Client: Which surface of the target does the binder cover?

Consultant: Mostly a stretch of beta strands, with a neighboring loop and helix, on a GNAT family acetyltransferase from Prevotellaceae. The binder is a nanobody, and all structures and binding effects here come from evaluating computer-modelled interfaces, not from measurement.

Client: The target sequence is: MQIKQEEKPTSGRFVAFENGVEIGQMEYEWDDKERFAITHTLVGKAYEGRGVARALLDEAVAYARQNNKKIRAVCSYVVAQFARHRAYDDVNSSK

The starting nanobody is: EVQLVESGGGLVQAGGSLRLSCVASGIGDSLYYMAWYRQPPGNERDWVATISRRSISYADSVKGRFTVSRDNAKNTLYLQMNSLEPEDTATYYCWDVYNAIWGQGTLVTVSS

The two are predicted to dock like this:
């Protein structure tokens, strides 16, 4: 599984690929220069339960850490992960 | 059950245009998260474009020349291809990302 980032001026997405085929994405929107909101996570039904959403979040978190950004959790998956795991507190904008 | 049928392929001269259609039939939200792929002769399938609820993305090789659109009333995904080059020669497939369903493909041949 390979994760790629597609950045646009005010938004973007992290995209998961398996054998060159897109299987899921995590969409975000910039609130400002320092913070982005992860608004939607979508994984193909056939790929549920394979850790795709986790891999997408891990890449988004790595990006935020490397670039001194904060993440505002909006989509239900990221809200739950940030609430459950203190390991994300350094990038969680609510902390 | 969802089925995808592509059409609109054919032979076109370089610099020309084609519009491909991908018609979805069956039950469900078949156009929710869709992509176009192409398979050049003797090669693997390459990503062309993705359309989802909030975004449309293109491969660098087609940006500015290809446009994806969706007509939900007709359950149809379109790929408008302009300024075609011989390197665009391929079988074009639509991919329903959510349901993991491929169409049958439509052949596009671009001659010089």
């Amino acid at each position: 599984m390979q994760i790629k980032q597609e950045e646009k001026p005010t938004s973007g997405r992290f995209v998961a690929f398996e054998n060159g085929v897109e299987i899921g994405q995590m969409e975000y929107e910039w609130d400002d220069k320092e913070r982005f909101a992860i608004t939607h996570t979508l994984v193909g039904k056939a790929y549920e339960g394979r850790g795709v959403a986790r891999a997408l979040l891990d890449e988004a978190v790595a990006y935020a850490r490397q670039n001194n950004k904060k993440i505002r959790a909006v989509c239900s998956y990221v809200v739950a992960q940030f609430a459950r795991h203190r390991a994300y507190d350094d990038v969680n904008s609510s902390k | 059950e969802v089925q995808l049928v592509e059409s609109g392929g054919g032979l076109v001269q370089a610099g020309g245009s084609l519009r491909l259609s991908c018609v979805a039939s069956g039950i469900g939200d078949s156009l929710y998260y869709m992509a176009w792929y192409r398979q050049p002769p003797g090669n693997e399938r390459d990503w062309v474009a993705t359309i989802s609820r909030r975004s449309i993305s293109y491969a660098d090789s087609v940006k500015g020349r290809f446009t994806v659109s969706r007509d939900n009333a007709k359950n149809t995904l379109y790929l408008q291809m302009n300024s075609l080059e011989p390197e665009d020669t391929a079988t074009y497939y639509c991919w329903d990302v959510y349901n993991a369903i491929w169409g049958q493909g439509t052949l596009v041949t671009v001659s010089s």

Numbering is sequential along each chain, with no antibody scheme. With this nanobody as the working design, does Val97Leu make a stronger or weaker binder?

Consultant: Neither, it is predicted to be about on par. In the binder's CDR3, Val97 rests on the target's Ile23, while leucine also reaches Glu22, Gln25 and Leu42. However, the binder's Tyr33 gives up its hydrogen bonds to target Glu22 and the Gly24 backbone, and bonds to Glu27 instead. Gains and losses may cancel, and valine stays.

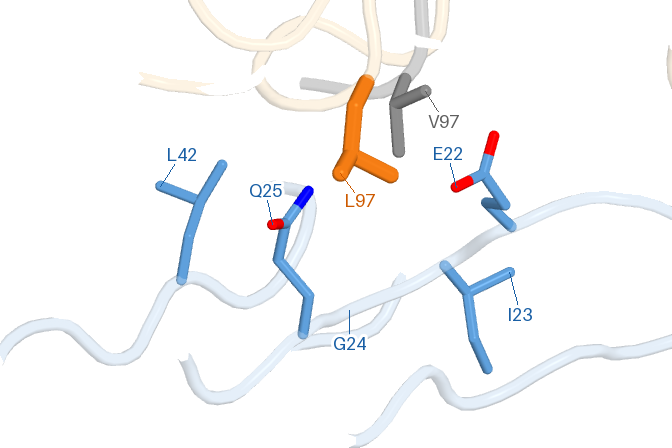
Val97Leu near target Glu22, Ile23, Gln25 and Leu42, with the old side chain gray, the new one orange and the target blue. Throughout, dashed lines are the polar contacts of just the one model drawn; only those that persist from model to model count as bonds in the text.

Client: Does the binder attach better after Tyr33Phe + Ser57Asp?

Consultant: No, it is expected to attach far less well, with no reliable pose. In CDR1, Tyr33 normally lies against target Glu22, Gly24, Gln25 and Leu42, while Ser57 in CDR2 hydrogen-bonds to target Glu6 and Arg13. Phenylalanine lacks the hydroxyl, and aspartate brings negative charge near Glu6. Either could be responsible.

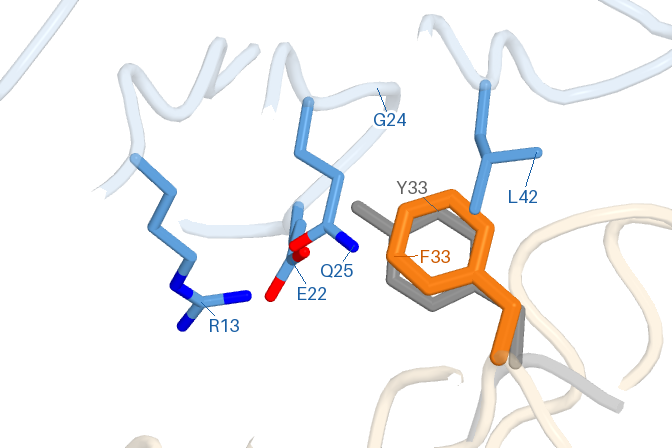
Tyr33Phe beside target Glu22, Gly24, Gln25 and Leu42.

Client: Does Tyr32Met + Ser52Pro lose or gain affinity?

Consultant: It loses predicted affinity. In CDR1, Tyr32 leans on target Leu42, whereas methionine finds no lasting partner. In CDR2, Ser52 hydrogen-bonds to target Gln25 and Glu27, but proline, with no donor, only grazes Gln25. The binder's Ser55 also lets go of Glu27. The two changes' effects can't be separated.

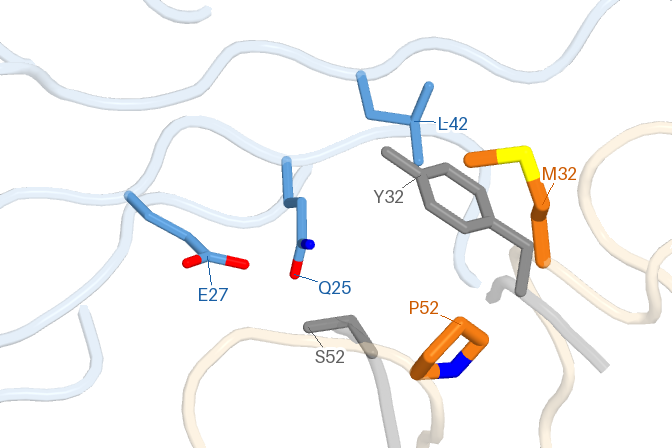
Tyr32Met + Ser52Pro with target Gln25, Glu27 and Leu42.

Client: Is Ser57Asn stronger or weaker than the working design?

Consultant: About equal in the predictions, so serine stays. Asparagine replaces serine's hydrogen bonds to target Glu6 and Arg13 with a bond to Lys8 and packing on Arg13, and the binder's Arg54 gains a bond to target His40. It looks like an even trade between polar arrangements.

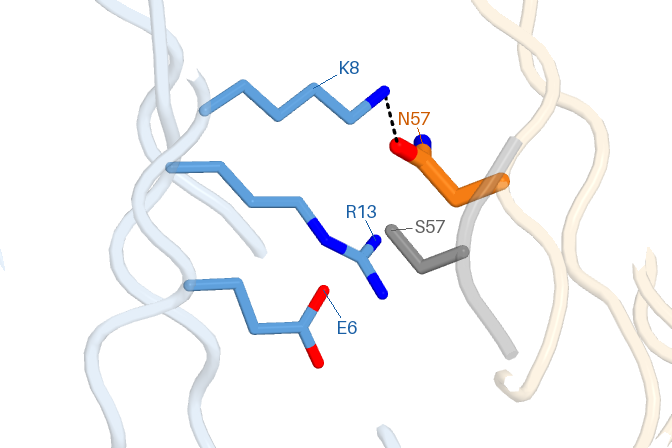
Ser57Asn among target Glu6, Lys8 and Arg13.

Client: Does Tyr33Ser + Arg53Gln improve attachment?

Consultant: No, modelled attachment is much poorer, and the binder's placement becomes uncertain. Serine is probably too short to reach Tyr33's partners and has no ring to cover them. The other change alters a CDR2 arginine that hydrogen-bonds to target His40, so the blame remains unassigned.

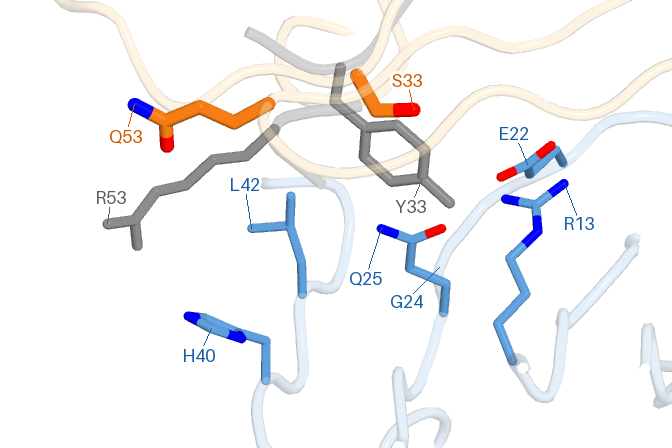
Tyr33Ser + Arg53Gln laid onto the earlier design's pose, near target Glu22, Gln25, His40 and Leu42.

Client: What happens to affinity with Ala100Trp?

Consultant: Predicted affinity falls sharply. Ala100 in CDR3 only brushes Ala46 and Tyr47 of the target's helix, and with tryptophan no dependable complex emerges. A light contact need not mean spare room: the large ring may crowd the helix or reshape the binder's loop.

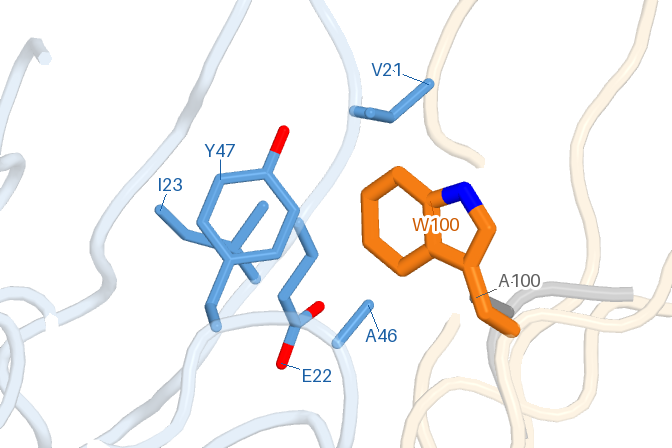
Ala100Trp near target Val21, Ile23, Ala46 and Tyr47.

Client: Is Val97His a stronger or weaker binder?

Consultant: Far weaker, by prediction, and without a settled pose. Valine offers target Ile23 a nonpolar surface. Histidine's polar ring probably suits that neighbor poorly, whereas the nonpolar leucine was tolerated.

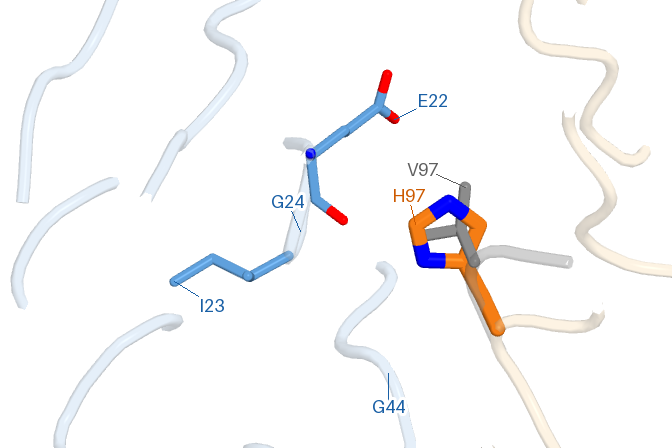
Val97His beside target Glu22, Ile23 and Gly24.

Client: Does the binder attach better with Tyr33Phe alone?

Consultant: No, it is computed to attach far less well, with no convincing pose. Only the hydroxyl is removed, which suggests that the ring's packing is not enough without hydrogen bonds like those to target Glu22 and the Gly24 backbone. This change could explain the earlier result with Ser57Asp by itself.

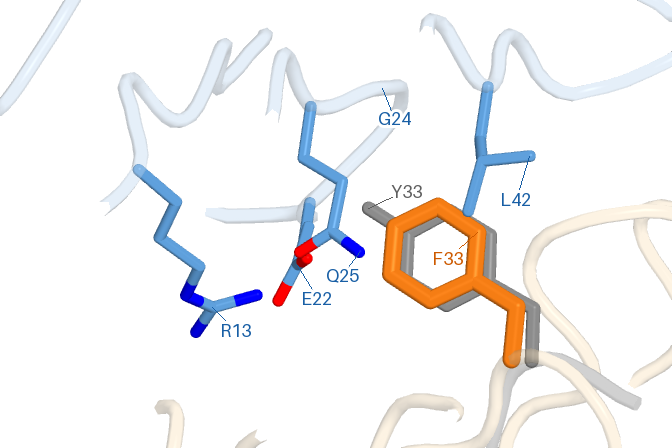
Tyr33Phe with target Arg13, Glu22, Gly24 and Leu42.

Client: Does Ile56Thr + Val97Arg gain or lose affinity?

Consultant: It loses a great deal of predicted affinity, and its pose is unresolved. Ile56 in CDR2 bonds to target Lys8 through its backbone, which threonine could also do. Arginine puts a long, charged chain where valine meets target Ile23. That makes it the likelier culprit, though this step doesn't isolate it.

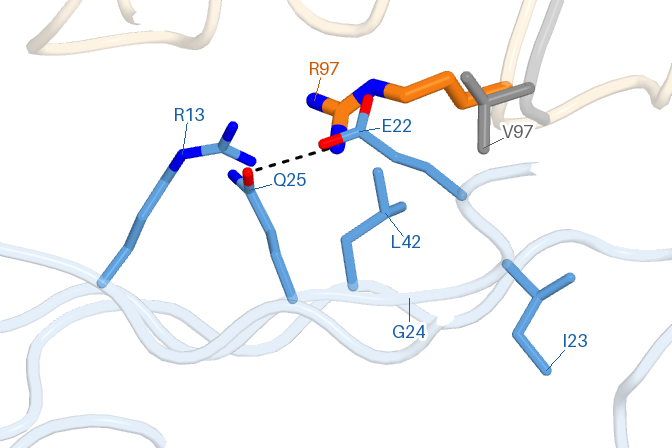
Val97Arg near target Glu22, Ile23, Gln25 and Leu42.

Client: Is Val97Ile + Tyr98Trp stronger or weaker?

Consultant: Stronger in the predictions, and it becomes the working design. Isoleucine keeps valine's branched shape and its contact with target Ile23, and extends to Glu22. Next along CDR3, tryptophan retains tyrosine's packing and backbone hydrogen bond with target Lys45, and spreads onto Val43 and Gly44. The wider packing plausibly outweighs a lost salt bridge between binder Arg54 and target Glu29, but neither change can take sole credit.

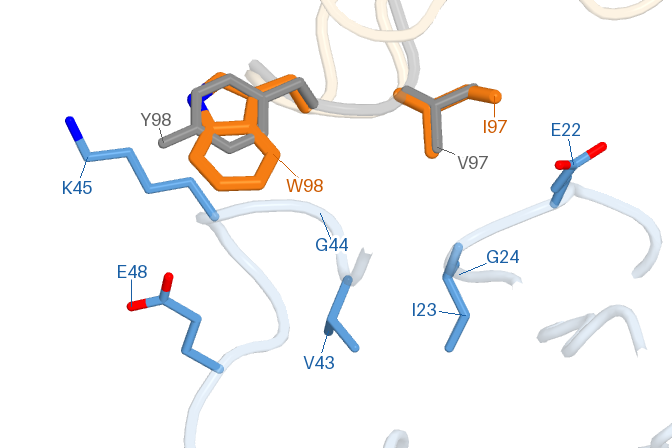
Val97Ile + Tyr98Trp with target Glu22, Ile23, Val43, Gly44 and Lys45.

Client: Does Ser57Glu make that design attach better?

Consultant: No, it is expected to attach less well. Glutamate forms a salt bridge with target Lys8 and lies on Arg13, but it sits close to the like-charged Glu6, formerly serine's partner. The binder's Thr50, Ser52 and Ile56 lose contacts with target Arg13, Glu27 and Lys8, respectively. Repulsion probably unsettles CDR2 more than new CDR3 contacts with target Ala46 and Tyr47 can offset.

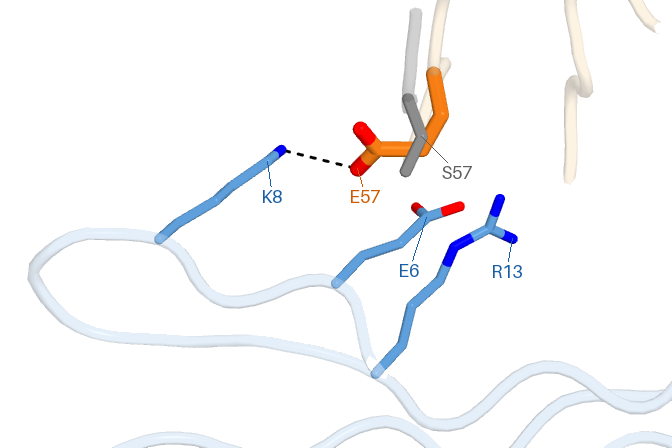
Ser57Glu among target Glu6, Lys8 and Arg13.

Client: Is affinity lost or gained with Thr50Val?

Consultant: Much is lost in the model, along with any trustworthy pose. Thr50 in CDR2 nestles against target Arg13 and Glu22 and hydrogen-bonds to the latter. Valine has nearly the same shape but a methyl in place of the hydroxyl, so that bond appears essential.

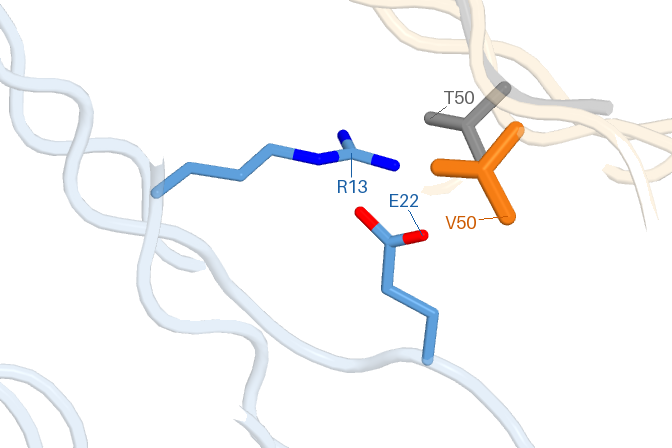
Thr50Val beside target Arg13 and Glu22.

Client: Is Tyr33Gln + Arg54Lys a stronger or weaker binder?

Consultant: It is predicted to be far weaker, with no clear placement. Tyr33 now also bonds to the target's Gln25 backbone. Glutamine can form hydrogen bonds but lacks the ring's broad face, and lysine may not reproduce Arg54's bonding and packing with target His40. Either might contribute.

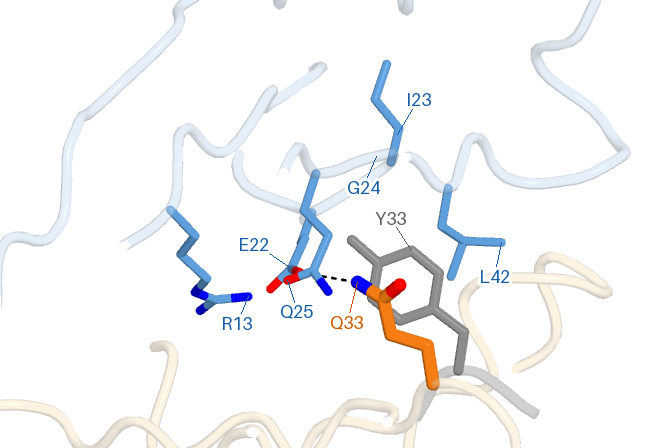
Tyr33Gln near target Glu22, Gly24, Gln25 and Leu42.

Client: Does attachment improve after Tyr33Glu + Ile56His?

Consultant: No, computed attachment is far worse, and no pose is credible. Glutamate replaces a hydrogen-bond donor with a negative charge near target Glu22. Histidine alters the residue whose backbone holds target Lys8, and its share of the loss is unknown.

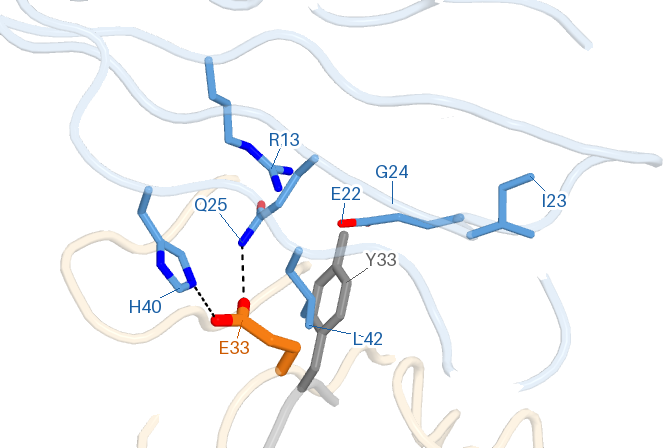
Tyr33Glu near target Arg13, Glu22, Gln25 and Leu42.

Client: Does Ser57Phe lose or gain affinity?

Consultant: It gains predicted affinity and joins the working design. Serine's hydrogen bonds to target Glu6 and Arg13 give way to a ring lying on Lys8, Gly12 and Arg13, while the binder's framework Trp47 comes against Glu6. Lysine and arginine have long hydrocarbon stems and glycine leaves the backbone exposed, so this charged patch can plausibly seat a flat ring.

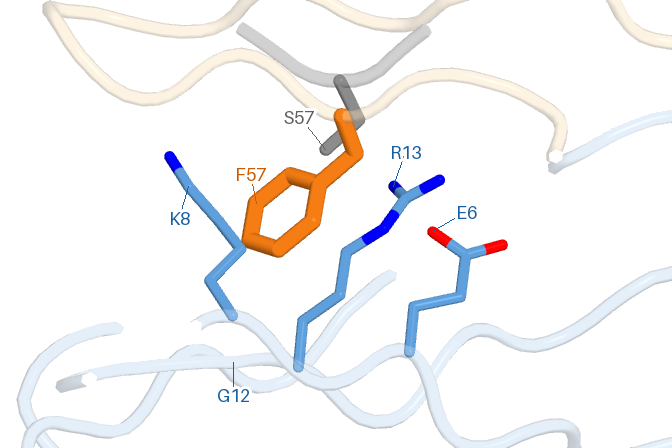
Ser57Phe with target Glu6, Lys8, Gly12 and Arg13.

Client: Is Ile56Thr on its own stronger or weaker?

Consultant: Stronger, as modelled, so it is carried forward. Both residues make the same backbone hydrogen bond to target Lys8, and the contacts don't explain the gain. The result adds to the suspicion against Val97Arg in the earlier pair, although the surrounding design has since changed.

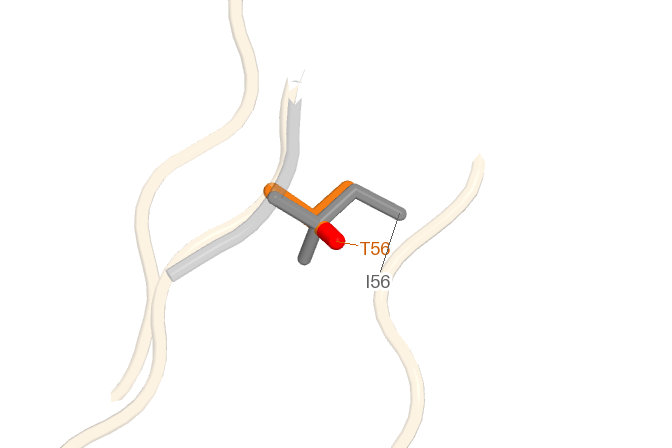
Ile56Thr, with no target residue close enough to be drawn.

Client: Does the binder attach better with Tyr33Glu alone?

Consultant: No, it is predicted to attach far less well, again without a reliable pose. Glutamate cannot supply the ring that covers target Gly24, Gln25 and Leu42, and it probably repels Glu22. The loss occurs without any help from Ile56His.

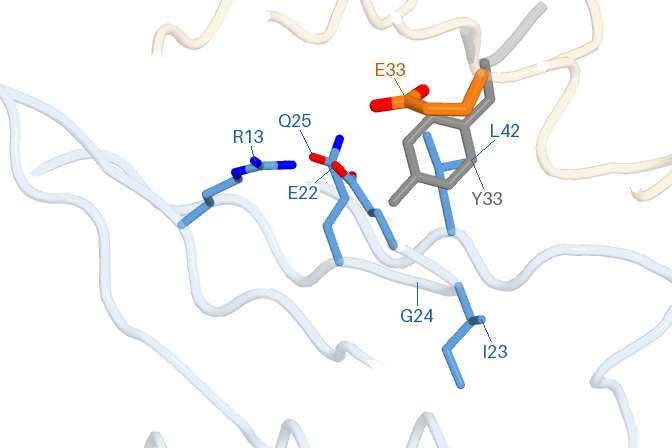
Tyr33Glu laid onto the earlier design's pose, near target Glu22, Gly24, Gln25 and Leu42.

Client: Does Phe57Met gain or lose affinity?

Consultant: It loses heavily in predicted affinity. Methionine still touches target Arg13 but no longer covers Lys8 and Gly12. Being nonpolar seems insufficient here, and the ring's flat, rigid shape probably matters.

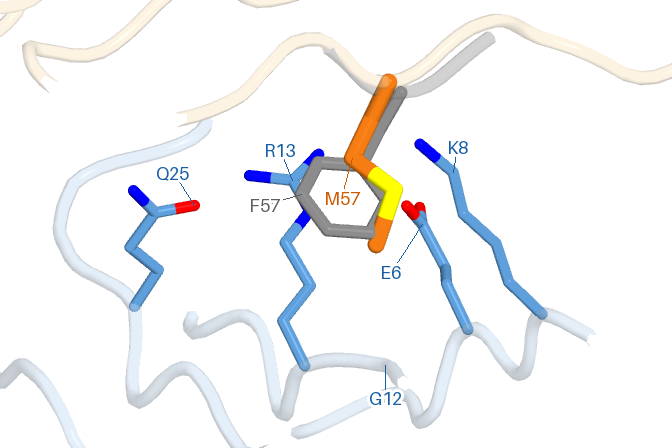
Phe57Met near target Lys8, Gly12 and Arg13.

Client: Which design is best overall?

Consultant: The one carrying Ile56Thr + Ser57Phe + Val97Ile + Tyr98Trp. It is predicted to bind far better than the starting nanobody, with moderate confidence in the modelled interface.

Its sequence is: EVQLVESGGGLVQAGGSLRLSCVASGIGDSLYYMAWYRQPPGNERDWVATISRRSTFYADSVKGRFTVSRDNAKNTLYLQMNSLEPEDTATYYCWDIWNAIWGQGTLVTVSS

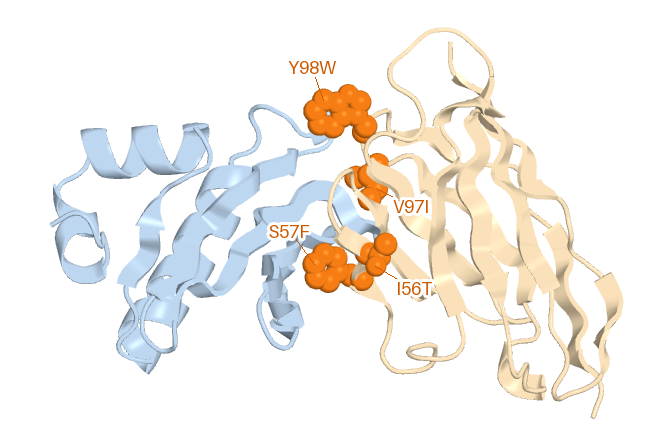
The whole final complex, with the target pale blue, the binder pale orange and the side chains that differ from the start as orange spheres.

Client: What does this target want from a binder?

Consultant: The predictions favor hydroxyl groups aimed at target Glu22, from the binder's Tyr33 and Thr50, with Tyr33's ring covering the adjacent strand surface. Around that center, they favor a flat aromatic side chain at binder position 57 over target Lys8, Gly12 and Arg13, and threonine at 56. In CDR3, they favor the pairing of nonpolar Ile97 on target Ile23 with Trp98 on target Val43 and Lys45.

The binder's Tyr32 and Ser52 seem worth keeping, though they were only changed together. Its Tyr37, Trp95 and Trp102 also hold the target around Gly20 to Glu22, but no step probes them.

In the binder, the predictions argue against replacing Tyr33 or removing Thr50's hydroxyl. They also disfavor glutamate or methionine at 57, histidine and probably arginine at 97, and a residue as bulky as tryptophan at 100.